The binder covers a surface of a GNAT family N-acetyltransferase from Arsenicicoccus where a glycine-rich loop runs into one helix and a neighboring helix presents aromatic and charged side chains.

The target sequence is: MTDVQVTNNPEQHRYEARIDGELAGFAEYQLTDDLAEFTHTEVDPAFEGKGVGSALARYGLDDVREQGTRKVKPTCPFIKGWIERHREYEPLVYGG

The starting design, a 64-residue minibinder, is: SSDEEFIKYAKSTAREMMKSLGAPDENSEVFKAYMIFKIALDENPAEAKEAFEEFKEAYEKAKA

In silico complex, binder last:
Amino acid sequence: MTDVQVTNNPEQHRYEARIDGELAGFAEYQLTDDLAEFTHTEVDPAFEGKGVGSALARYGLDDVREQGTRKVKPTCPFIKGWIERHREYEPLVYGG
Amino acid sequence: SSDEEFIKYAKSTAREMMKSLGAPDENSEVFKAYMIFKIALDENPAEAKEAFEEFKEAYEKAKA
Repeated sequence: MTDVQVTNNPEQHRYEARIDGELAGFAEYQLTDDLAEFTHTEVDPAFEGKGVGSALARYGLDDVREQGTRKVKPTCPFIKGWIERHREYEPLVYGG
Repeated sequence: SSDEEFIKYAKSTAREMMKSLGAPDENSEVFKAYMIFKIALDENPAEAKEAFEEFKEAYEKAKA
């Protein structure tokens, strides 16, 4: 069982996914007062197929929702497609 | 295992097929099918075989 640990790195403006302490991927964002734009998601090829991208999407969207101050603008294709498959997150999407 | 071999084959094959199309538009049917396949592979590999077949169909339409 692969254990993906996601943390927020606000200094680098990204959520980071780690497996056994190794950086496996990240989801970059840009913030305004009322908007969290997810701009780029990258999963290291060595870690593909381990749920890294989905962990980034779920954690990041949950974090934005829990803070309650922002809507999401998913310009990253992976996050955009992920939300289309997890429509419970659609109310969080800006303009959506 | 055969599932691991399928995953490696499908990932590399899908990547090469998309490369051969020359960066299709993100709103195209083939790009959407590719993203559905990649998300399935990441979340639920058991669903990835079906998503891969649907991606291959979309690829053939885009190539034609």

On the target, the loop includes P45 and E48 through G51, the helix after it begins with V52, G53 and S54, and the neighboring helix carries P77, F78, G81, W82 and R85, with H86 just beyond. All structures here are models, and the changes in binding estimated from them have not been tested by experiment.

Each mutant is compared with the parent sequence, the best design up to that point. At first this is the starting design, which cannot be placed on the target with confidence.

## I39V

What happens when isoleucine 39, in the binder's second helix, is shortened to valine? Its original contacts are unknown because the starting pose is uncertain.

Predicted binding is stronger, and this mutant becomes the parent sequence. V39 rests against target F78, G81, W82 and R85. A compact nonpolar side chain plausibly suits this aromatic patch, though the contacts do not explain its advantage over isoleucine here.

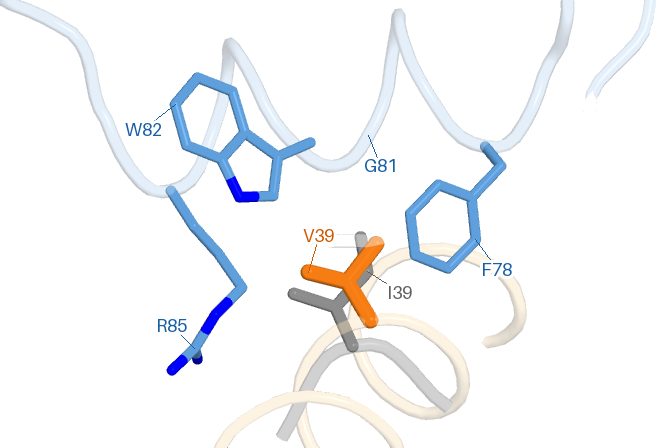
I39V is shown with the old side chain in gray, the new one in orange, and target F78, G81, W82 and R85 in blue. Here and below, any dashes link polar atoms that lie close in one sampled model; the text counts only contacts that most of the models share.

## E43K

What does reversing the charge of binder E43 do? This second-helix glutamate lies against target S54, hydrogen-bonds to W82 and H86, and forms a salt bridge with R85.

Predicted binding is much weaker, and the mutant has no reliable pose. Lysine cannot accept hydrogen bonds as glutamate does, and it probably repels target R85. E43 stays.

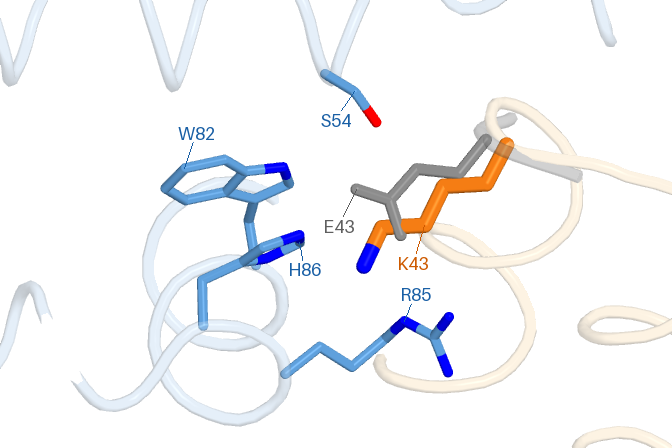
E43K is overlaid on the parent's pose beside target S54, W82, R85 and H86.

## K11A

Binder K11, in the first helix, forms a salt bridge with target E48. How does alanine fare there?

It makes predicted binding much stronger, and K11A is carried forward. A11 only grazes target E48, which now pairs with binder R15. Binder I7 gains contact with target G49 and binder E43 with target H86, while binder I36 leaves target R85. Removing the long lysine may let the helix settle against the loop, with arginine supplying the charge.

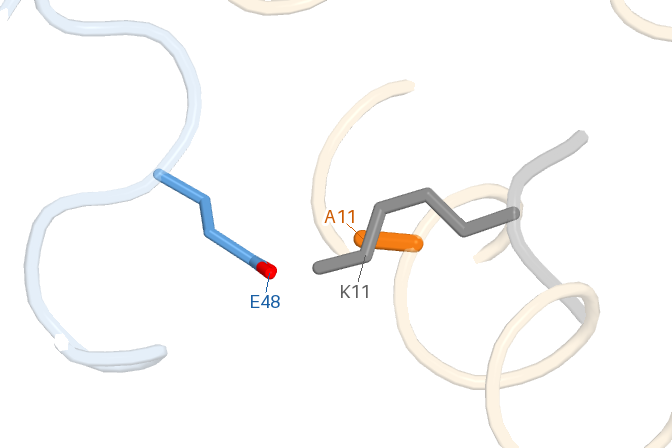
K11A is shown beside target E48.

## D42I

Binder D42, in the second helix, hydrogen-bonds to the target backbone from G51 through S54 and to the S54 side chain, and touches G51, G53 and F78. What if it becomes isoleucine?

Predicted binding weakens sharply, and D42 is retained. No dependable pose remains. Aspartate probably caps the target helix, accepting hydrogen bonds from the exposed backbone NH groups at its start, which a hydrocarbon side chain cannot do.

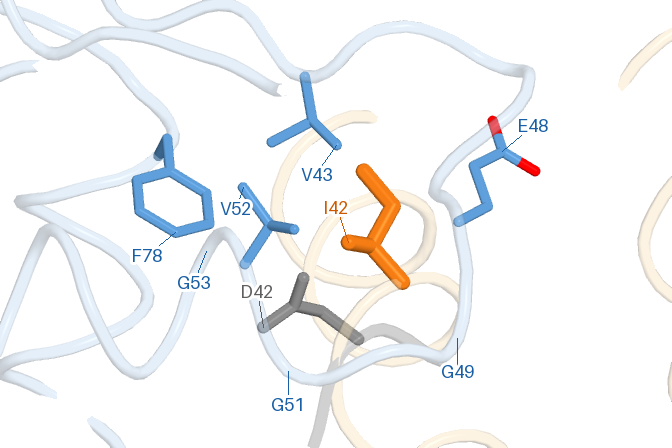
D42I is shown among target residues including G51, V52, G53 and F78.

## D42Y

How does tyrosine, with its hydroxyl group, compare with binder D42 against the same stretch of target backbone?

This mutant is also predicted to bind much more weakly and is set aside. Its placement is uncertain, but the ring is likely too bulky to put that hydroxyl where the carboxylate sits.

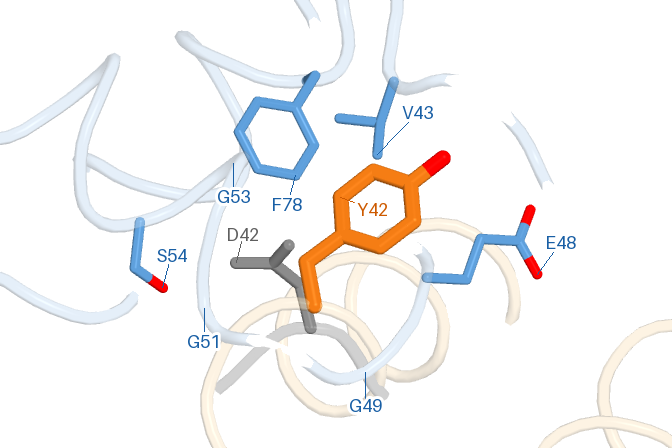
D42Y is shown with target residues including G51, G53, S54 and F78.

## I36K+V39I+P45I

What comes of restoring isoleucine 39 alongside I36K and P45I? Binder V39 sits on the target's aromatic patch, binder I36 has no persistent target contact, and binder P45, in the third helix, brushes target G49.

The combination strengthens predicted binding and becomes the parent sequence. I39 keeps valine's partners, while K36 and I45 make no lasting target contact. Binder A11 now rests on target E48, and binder E26 on target P77. Binder D42 trades its main-chain hydrogen bond to target G51 for a side-chain one and loses its bond to V52. The gain cannot be assigned to any single mutation.

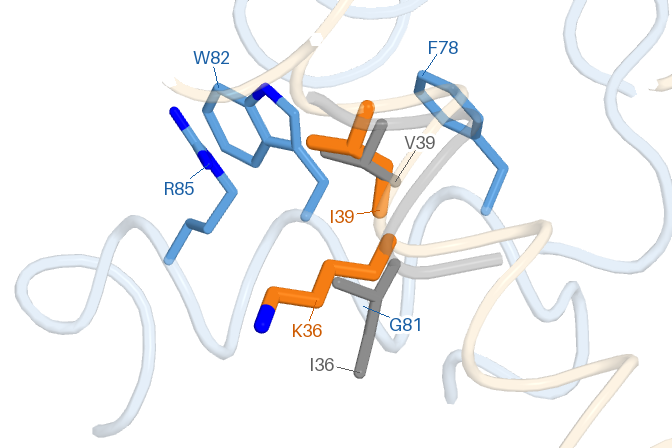
V39I and I36K are shown with target F78, G81, W82 and R85.

## S12K+K38R+A64Q

Binder K38, in the second helix, skims target F78, while binder S12 in the first helix and A64 at the chain's end have no regular target partner. Does changing them together matter?

Predicted binding is about the same, so the parent sequence stands. R38 lies more fully against target F78, apparently without net benefit, and K12 and Q64 remain off the interface.

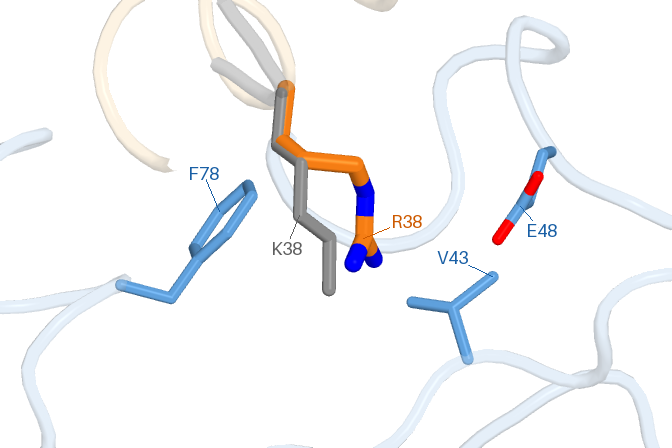
K38R is shown with target V43, E48 and F78.

## F31M

Binder F31, early in the second helix, leans on target P77. What does methionine do in its place?

It leaves predicted binding essentially unchanged and is not adopted. M31 still meets target P77, suggesting that an aromatic ring is unnecessary. Binder N27 gains a hydrogen bond to target K80, and binder K38 and D42 gain contact with target F78 and S54 respectively, to no evident advantage.

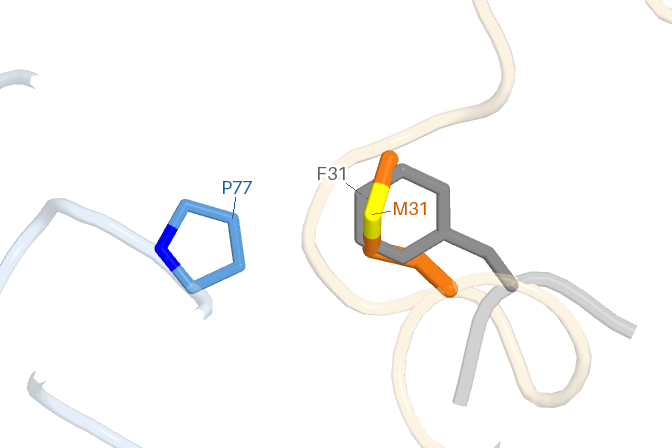
F31M is shown beside target P77.

## E29P

What is the effect of proline at binder E29, which has no sustained contact with the target?

Predicted binding holds level, and the parent sequence is kept. P29 also stays clear of the target. Proline often disrupts helices, but is probably tolerated this near the start of the second helix.

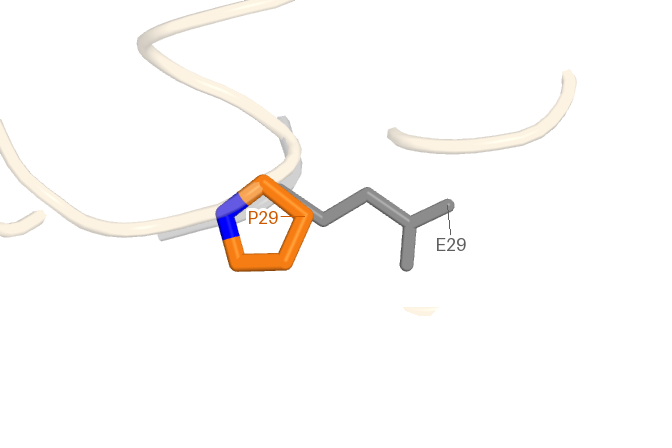
E29P is shown with no target residue close enough to draw.

## I7L+D42A+E47D

What if each binder helix takes a mutation? Binder I7 lightly touches target E48 and G49, binder D42 bonds to the backbone of target G51, G53 and S54, and binder E47 forms a salt bridge with target R85.

Much weaker predicted binding follows, and the mutant is dropped. L7 meets target G49. A42 touches target G53 and F78 and bonds to S54 through its own backbone, but cannot cap the helix with its side chain. D47 scarcely reaches target R85. Target E48 switches from binder R15 to K38, and binder E43 loses target S54. The missing cap is a likely cause, though its share is not isolated.

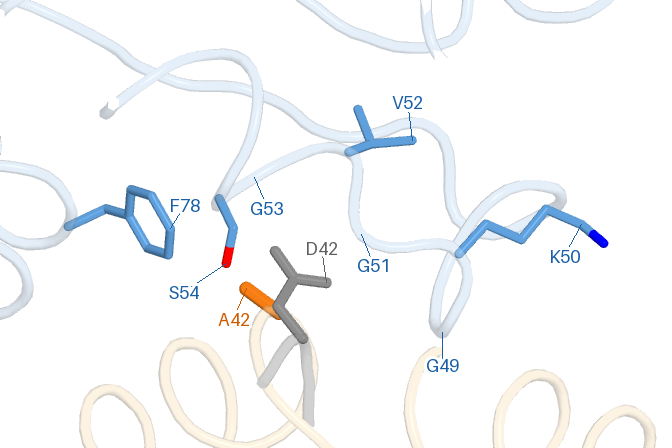
D42A is shown with target G49 through S54 and F78.

## A11K

Binder A11 now rests on target E48. What happens if lysine returns?

Predicted binding becomes much weaker, so alanine stays. K11 touches target E48 and hydrogen-bonds to the backbone of target P45 and E48, while binder K38 gains a salt bridge to E48. These added contacts do not explain the loss. Together with K11A, the result suggests that lysine's length or charge is costly here.

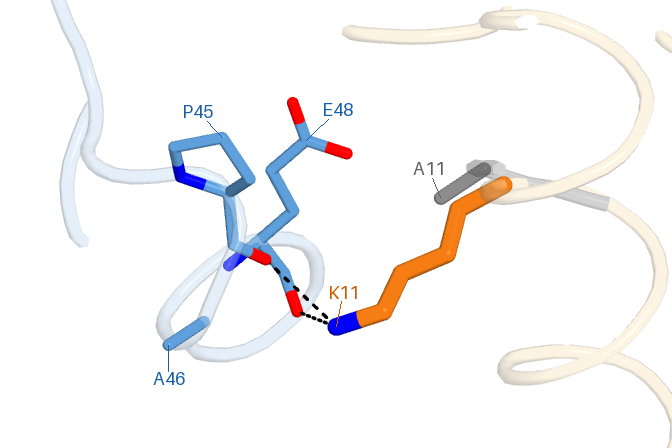
A11K is shown with target P45, A46 and E48.

## I7L

How does I7L behave alone, given that binder I7 only brushes target E48 and G49?

Predicted binding is weaker, and the mutation is not kept. L7 retains just a glancing contact with target G49. So small a difference in contacts offers no clear explanation.

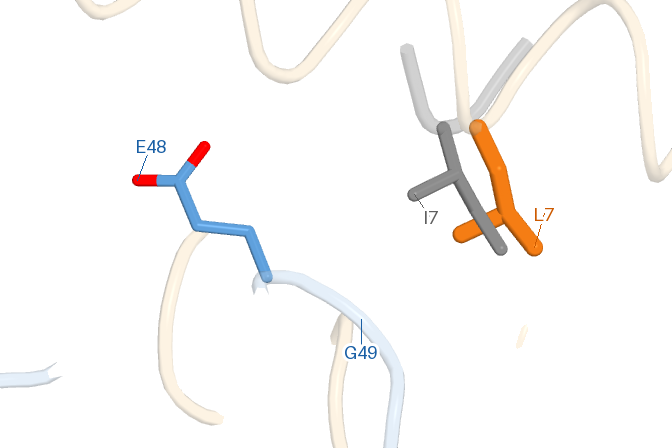
I7L is shown with target E48 and G49.

## I7A+K8E+F31M

What does F31M do in company with I7A and K8E? Binder F31 contacts target P77, binder I7 grazes the target loop, and binder K8 has no stable target partner.

There is little change in predicted binding, and the parent sequence remains. A7 and E8 are off the interface, while M31 stays on target P77. Binder N27 again bonds to target K80, and binder D42 meets target S54. The light contact at position 7 seems dispensable, unless the other mutations compensate.

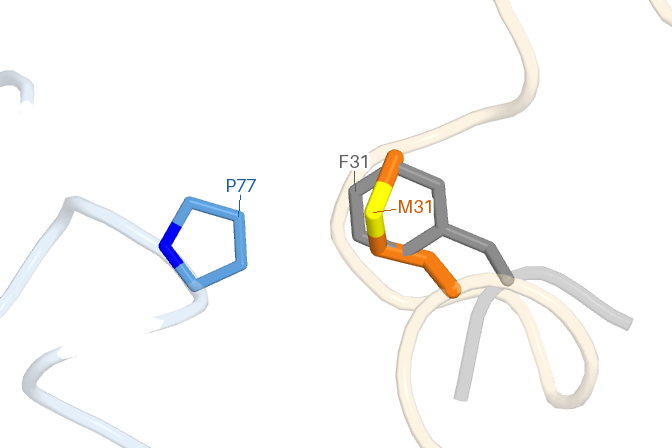
F31M, from the combined mutant, is shown beside target P77.

## D42Y in the current parent sequence

How does tyrosine fare at position 42 in this background, where binder D42 bonds to the backbone of target G51, G53 and S54?

Once again predicted binding is far weaker, and no trustworthy pose emerges. Aspartate stays, and the repeated result supports its proposed role as a helix cap.

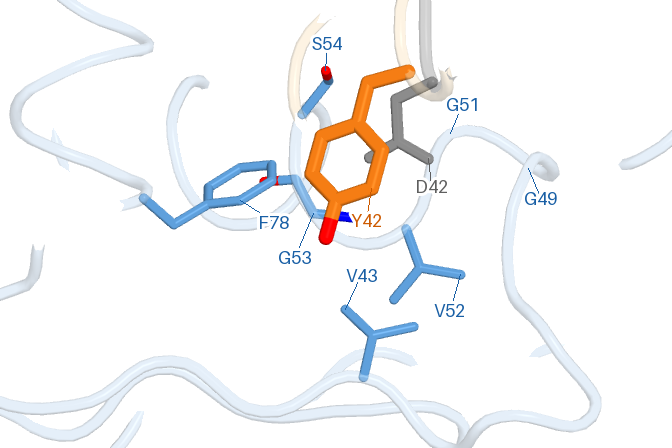
D42Y is overlaid on the parent's pose near target residues including G51, V52, G53 and S54.

## F31H

What if the ring of binder F31, which rests on target P77, gives way to the more polar histidine?

Predicted binding is comparable, and phenylalanine is retained. H31 keeps the contact with target P77. Since methionine does too, this spot appears to accept varied side chains that can cover the proline.

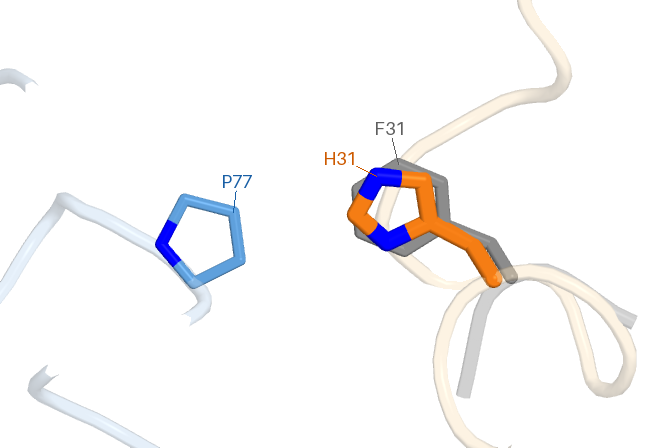
F31H is shown beside target P77.

## I39R

Binder I39 nestles against target F78, G81, W82 and R85. How does arginine compare?

The mutant's predicted binding is much weaker, and I39 stays. R39 still touches target F78, G81 and W82 and bonds to the backbone of P77, but loses R85. Binder K38 pairs with target E48, and binder D42 adds contacts with target G53 and S54. The cost of placing a long, positive side chain on a largely nonpolar patch beside target R85 probably outweighs these gains.

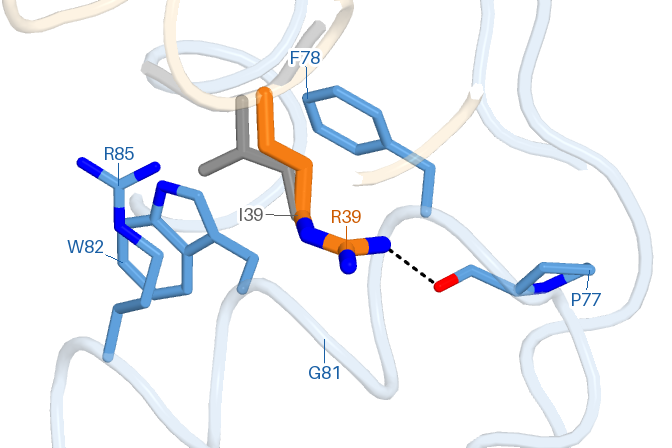
I39R is shown with target P77, F78, G81, W82 and R85.

## R15V

In the first helix, binder R15 lies against target P45 and forms a salt bridge with E48. What does valine do here?

It weakens predicted binding and is discarded. V15 makes no consistent target contact, probably because it lacks both reach and charge. Binder K38 pairs with target E48 instead, apparently without making up the loss.

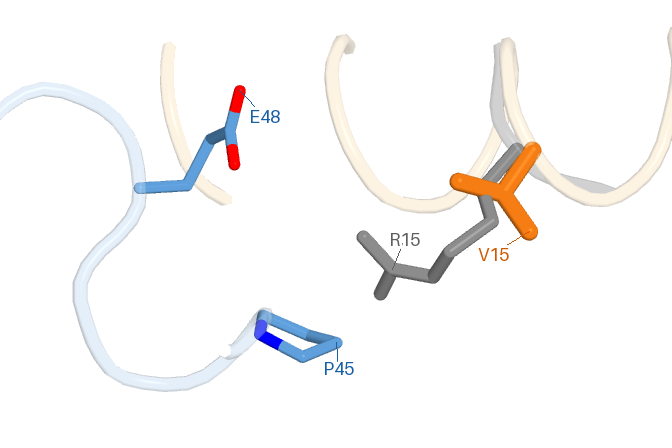
R15V is shown with target P45 and E48.

## L41V

Binder L41, in the second helix, sits against target G49. Does shortening it to valine matter?

Predicted binding comes out weaker, so leucine is kept. V41 hardly reaches target G49, although binder I7 now contacts it more fully. Glycine has no side chain to offer, so leucine's length is probably needed to meet the loop's backbone.

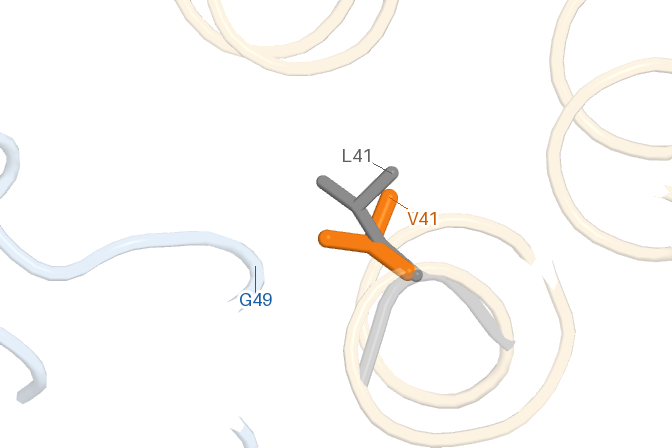
L41V is shown beside target G49.

## I7A+R15E+K38L

What happens when R15E is combined with I7A and K38L? Binder R15 engages target P45 and E48, binder I7 skims the same loop, and binder K38 grazes target F78.

Predicted binding is far weaker, and the parent sequence stands. A7 loses contact, E15 only brushes target P45, and L38 rests on target F78. Binder D42 now lies near the like-charged target E48. Removing positive side chains while adding a negative one probably creates repulsion there, though the individual effects cannot be separated.

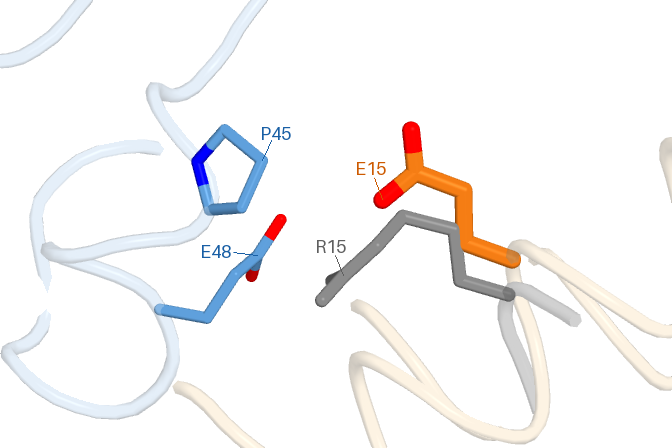
R15E is shown with target P45 and E48.

## The resulting design

The best design overall is: SSDEEFIKYAASTAREMMKSLGAPDENSEVFKAYMKFKIALDENIAEAKEAFEEFKEAYEKAKA

It differs from the start by K11A+I36K+P45I, since position 39 returns to isoleucine. Its predicted binding is much stronger than the starting design's, and its interface is modeled with confidence.

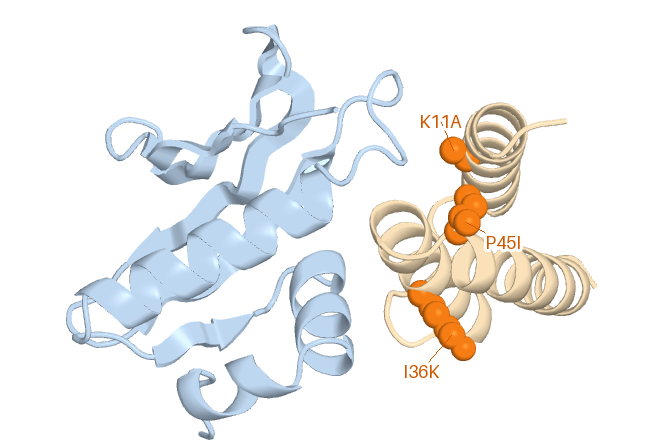
The whole final complex is shown with the target in pale blue, the binder in pale orange, and side chains that differ from the start as orange spheres.

## What does this target want from a binder?

The predictions favor an interface centered on the binder's second helix. Aspartate at 42 meets the backbone of target G51, G53 and S54, and glutamate at 43 engages target S54, W82, R85 and H86. Isoleucine or valine at 39 covers the patch around target F78 and W82, while leucine at 41 reaches target G49.

In the first helix, the predictions favor a small alanine at 11 and an arginine at 15 that pairs with target E48. Binder E26 and M35 also contact target P77, and binder E47 pairs with target R85, but none is tested alone. Position 31 accepts phenylalanine, methionine or histidine.

The models argue against bulky replacements for binder D42, positive side chains at 11, 39 or 43, valine at 15 or 41, leucine at 7, and probably extra negative charge near target E48. Added contacts alone are a poor guide, since several mutants gain hydrogen bonds or salt bridges while their predicted binding weakens.